Engineer: The target is a NUDIX hydrolase: MVLDETRCQLLLVAHRKAGLWLPTGGHVEPLEDPWDTVARECREELRIEAVPSTVSGTRPLFLTVTRTRGHGQHTDVSLWFVLRAPVDAVTSYDDEEFTAVTWLSPRQILDTPGDTLDPHMHRFTRKLGACLGEL

The starting minibinder is: GIAHFPAERYQVTLEPRREADGTLVYVLTYIPAGVRPERATPDASVAVVIQLDEQEVRDFRAAIEFQRQ

Analyst: Every structure and outcome here is a computed prediction, and no binding has been measured.

Engineer: What does L28W+D59M do to the binder?

Analyst: Predicted affinity falls sharply. In the third strand, L28 rests against target L79, and tryptophan also reaches target L63 and V77. In the helix, methionine gives up D59's salt bridge to target R123. Crowding by the large ring or loss of the charge pair could be responsible.

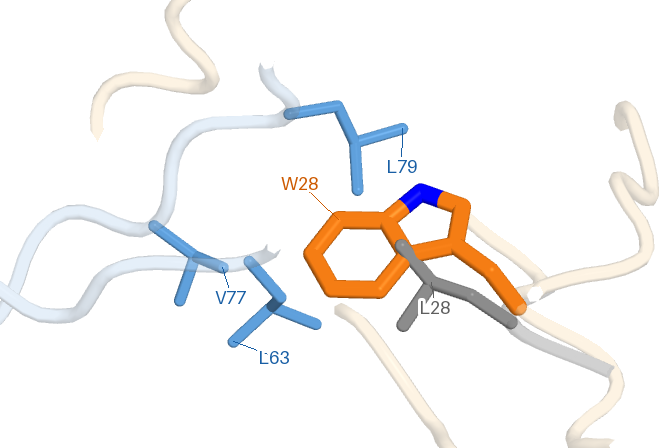
L28W is shown with the old side chain gray, the new one orange, and target L63, V77 and L79 blue. In every panel, a dashed line is a polar contact in that particular model; only those that persist from model to model count as bonds in the text.

Engineer: How about E19G+D43F+D53P?

Analyst: It ranks worse than the parent. Strand residue E19 loses its salt bridge to target R59, and loop residue D53 loses its bridge to target R123. Position 43 only grazes target L31 either way. The lost charge pairs may matter, though glycine and proline also alter backbone flexibility.

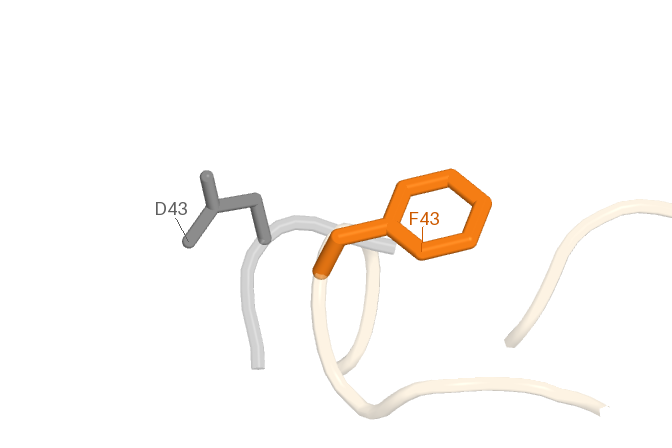
D43F is shown with the old binder overlaid on the new pose and no target residue near enough to draw.

Engineer: And L28I+E56I?

Analyst: This variant ranks far worse. Residue 28 shifts from target L79 to target L63. In the helix, I56 still meets target F62, but cannot reproduce E56's hydrogen bond to the target L63 backbone or its salt bridge to K127. That polar anchor plausibly matters, although neither change is isolated.

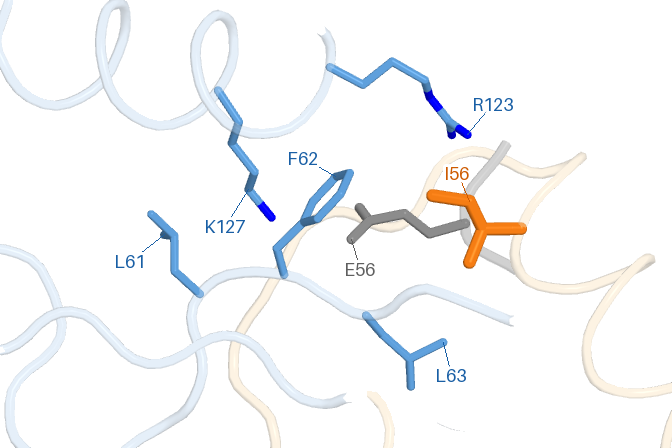
E56I is shown with target L61, F62, L63, R123 and K127.

Engineer: What happens with G1M+I2R+Q55E?

Analyst: The ranking barely moves. At the start of the first strand, methionine reaches target residues including V38, L46 and L83. R2 keeps the backbone pairing and adds a salt bridge to target D118, while helix residue 55 loosens its contact with target R123. The added contacts bring no net advantage.

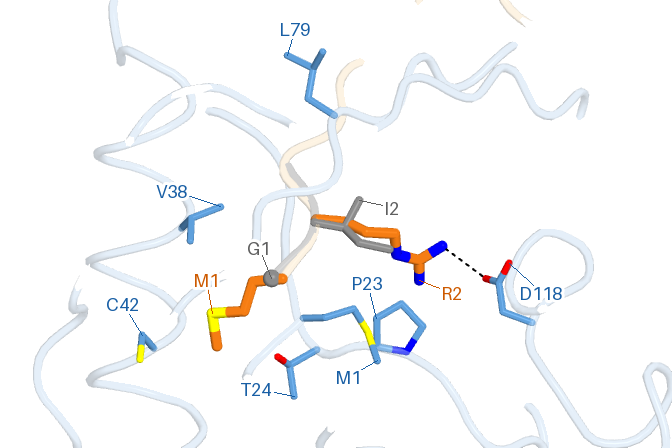
G1M+I2R is shown with target M1, P23, T24, V38, C42, L79 and D118.

Engineer: What about H4M+E8S?

Analyst: Predicted affinity holds about level. M4 retains the backbone bonds to target G26 and V28 but drops histidine's hydrogen bond to S78. In the following loop, S8 lets go of target H74 and T75. Both original side chains appear replaceable.

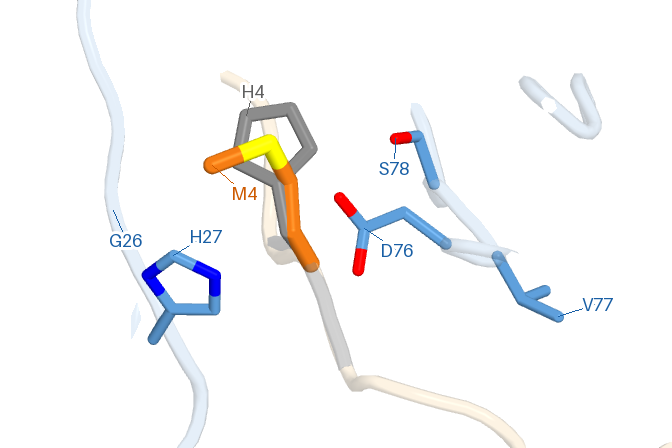
H4M is shown with target G26, H27, D76, V77 and S78.

Engineer: How does H4W+E8Y+I64W compare?

Analyst: It ranks much like the parent. W4 keeps the backbone pairing and spreads onto target D76 and S78. Y8 touches target H74 but loses T75, and W64 in the helix only brushes target V77. Aromatic bulk seems tolerated here without being rewarded.

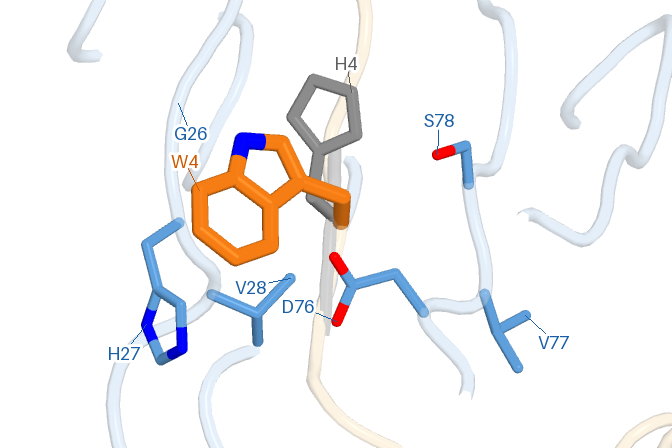
H4W is shown with target G26, H27, V28, D76, V77 and S78.

Engineer: And Q55E alone?

Analyst: There is little change in rank. Glutamine already lies against target R123, and glutamate adds a salt bridge to it. The attraction may be offset by the cost of shedding water.

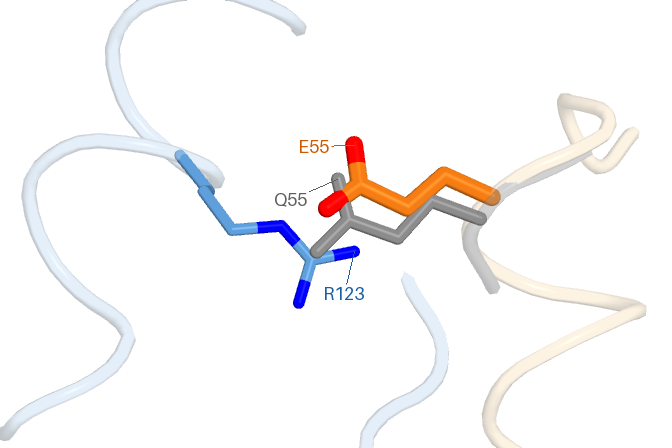
Q55E is shown with target R123.

Engineer: What does I50R+F60Y give?

Analyst: Predicted affinity falls. In the fourth strand, I50 sits on the hydrophobic target stretch from P60 to L63. Arginine abandons that packing and puts positive charge near target R59, a likely mismatch. In the helix, Y60 keeps target V65 but loses target L63, which may also contribute.

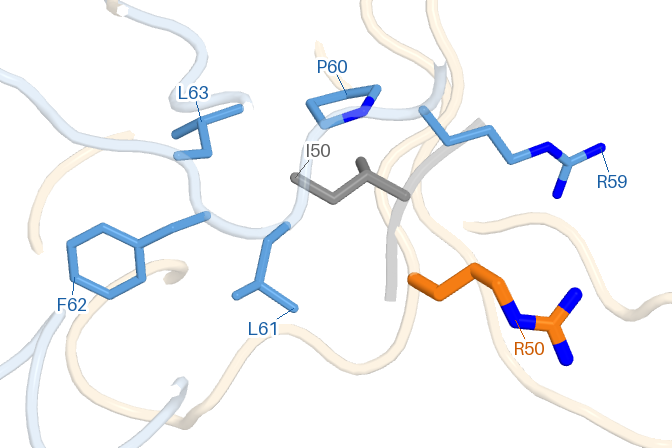
I50R is shown with target R59, P60, L61, F62 and L63.

Engineer: How does A7F fare?

Analyst: About the same as the parent. This loop residue keeps its backbone bond and packing with target T75, and the ring reaches V77. Binder F5 meanwhile leaves target V77, so the contacts may simply be redistributed.

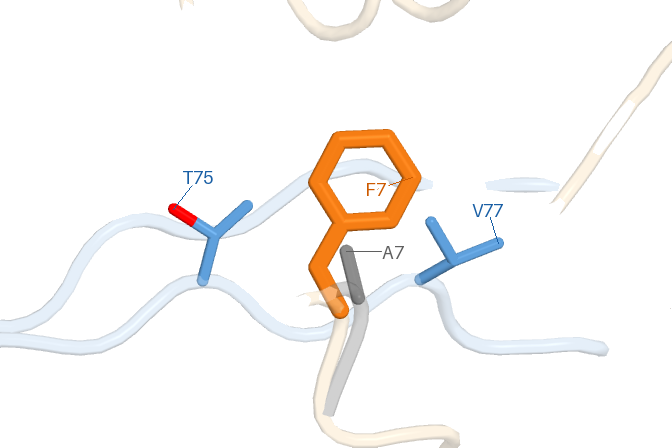
A7F is shown with target T75 and V77.

Engineer: What about A44N+F66R?

Analyst: It ranks better and becomes the parent. Loop position 44 only skims target L31 before and after, and helix position 66 makes no lasting target contact in either form. The contacts do not explain the gain.

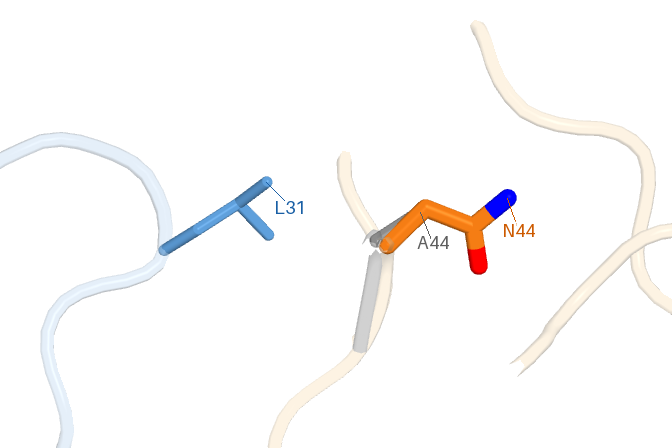
A44N is shown with target L31.

Engineer: On that parent, what does I2R+E8K+Q55E do?

Analyst: Predicted affinity is essentially unchanged, so the parent stays. R2 pairs with target D118 and E55 with target R123, while K8 keeps target H74 but loses the hydrogen bonds to T75. Again, new salt bridges come without a net benefit.

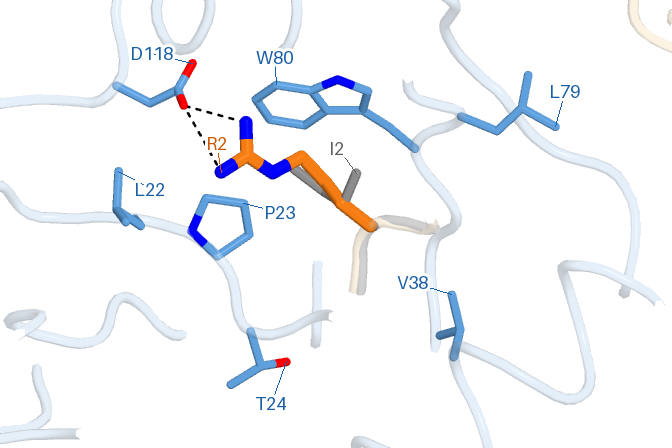
I2R is shown with target L22, P23, T24, V38, L79, W80 and D118.

Engineer: And F5V?

Analyst: Predicted affinity rises, and the change is carried forward. Valine keeps the first strand's backbone bond to target V77, while the side-chain packing moves from V77 to target V28. Binder P6 now meets target H27, and binder Y10 reaches target V28 and the L31 backbone. A smaller, strand-favoring residue may let its neighbors settle closer.

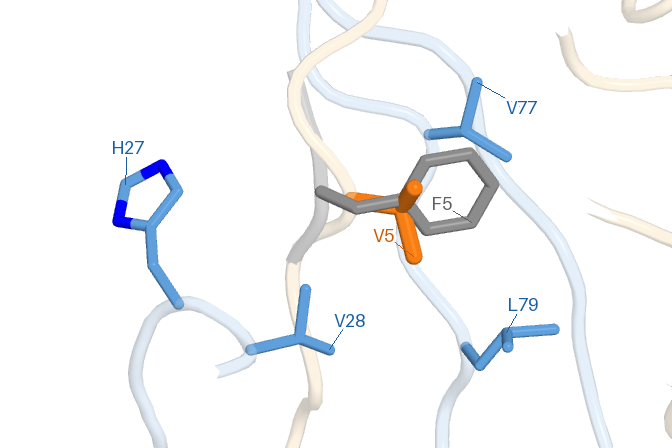
F5V is shown with target H27, V28, V77 and L79.

Engineer: What comes of A3E+P6I+I50V?

Analyst: It ranks far worse. A3 nestles against target P34 and T37, whereas glutamate brings charge up to hydrophobic target V38 and F81. I6 adds target H74, but V50 keeps only P60 of the target stretch that isoleucine covers. Burying a charge and thinning that packing are both plausible costs.

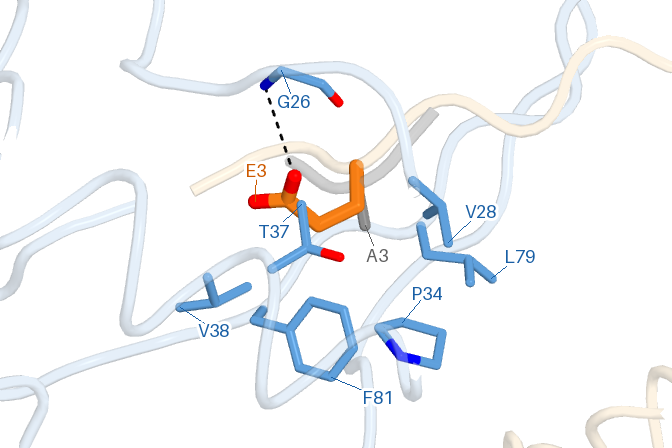
A3E is shown with target G26, V28, P34, T37, V38, L79 and F81.

Engineer: What about A3Y by itself?

Analyst: Predicted affinity falls. Tyrosine keeps the backbone bond to target L79 and reaches G25, G26, V38, E41 and F81, but leaves P34. Binder I2, H4 and P6 each lose some packing. This suggests the strand seats best with a small residue at position 3.

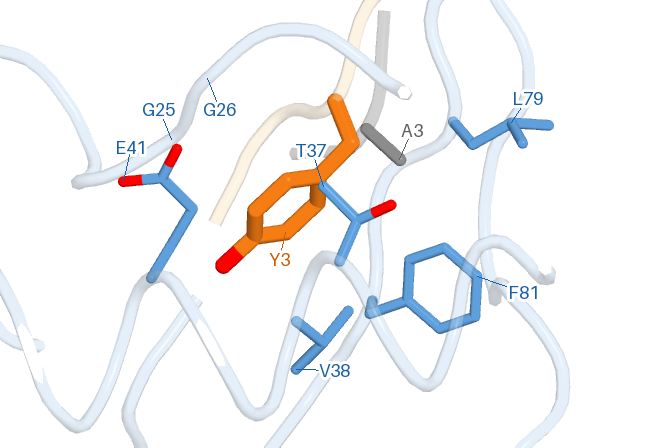
A3Y is shown with target G25, G26, T37, V38, E41, L79 and F81.

Engineer: How does L28A+F60I+A63L do?

Analyst: This variant ranks better and takes over as parent. A28 withdraws from target L63 and L79, while binder Y30 gains packing against target V77 and L79. In the helix, I60 holds target L63 and V77 but releases V65, which binder residue 63 still covers, now as leucine. The hydrophobic side chains may fit together better, but no single change can take the credit.

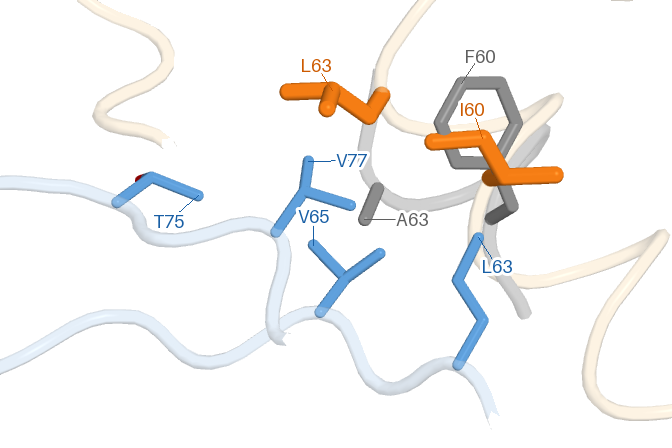
F60I+A63L is shown with target L63, V65, T75 and V77.

Engineer: And V5F+L52Y+D59W?

Analyst: There is a large fall in predicted affinity. F5 adds contact with target P34 and L79, loop residue 52 loses target L63, and residue 59 moves from target V65 to R123. Binder E56 also loses its hydrogen bond to the target backbone. Undoing the favorable valine probably contributes, as may the disturbance around target L63.

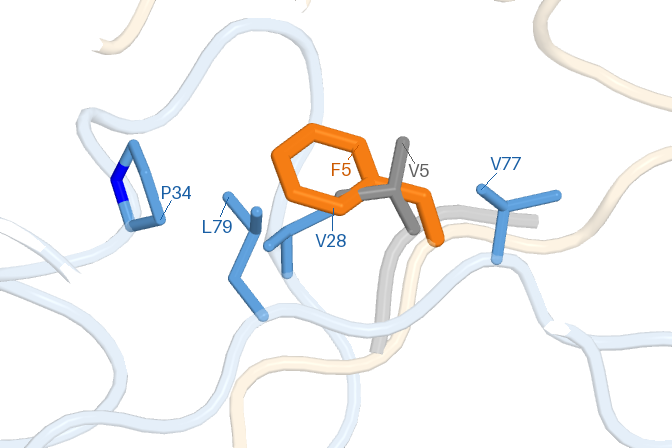
V5F is shown with target V28, P34, V77 and L79.

Engineer: Which design ranks best overall?

Analyst: The one carrying F5V+L28A+A44N+F60I+A63L+F66R, which ranks far better than the start and has a confidently predicted interface: GIAHVPAERYQVTLEPRREADGTLVYVATYIPAGVRPERATPDNSVAVVIQLDEQEVRDIRALIERQRQ

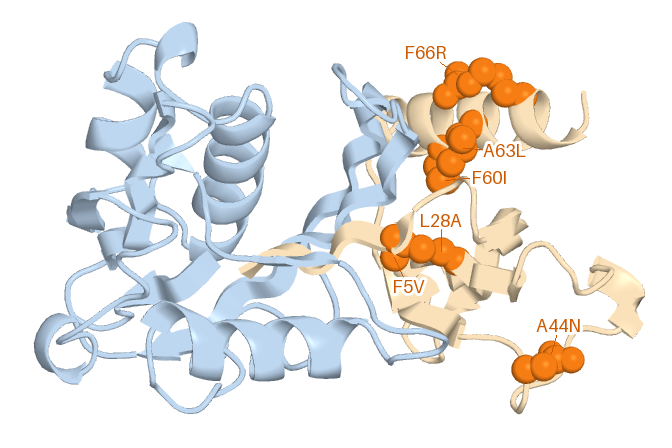
The final complex is shown with the target pale blue, the binder pale orange, and side chains that differ from the start as orange spheres.

Engineer: What does this target want from a binder?

Analyst: The predictions favor a first strand whose backbone pairs with target T24, G26 and V28 on one side and V77, L79 and F81 on the other. Alanine suits binder position 3 and valine position 5, while positions 2, 4, 7 and 8 accept quite different side chains.

They also favor aliphatic packing over target P60 to V65 and V77, supplied by binder I50, L52, I60 and L63, in combination with a small residue at 28 and Y30 against target V77 and L79. The best design retains E56 and E19 opposite target K127 and R59, although the evidence for all these positions comes from combined changes.

The predictions argue against bulk or charge at binder position 3, phenylalanine at 5, and probably charge or a shorter side chain at 50. Extra contacts or salt bridges alone do not reliably raise predicted affinity.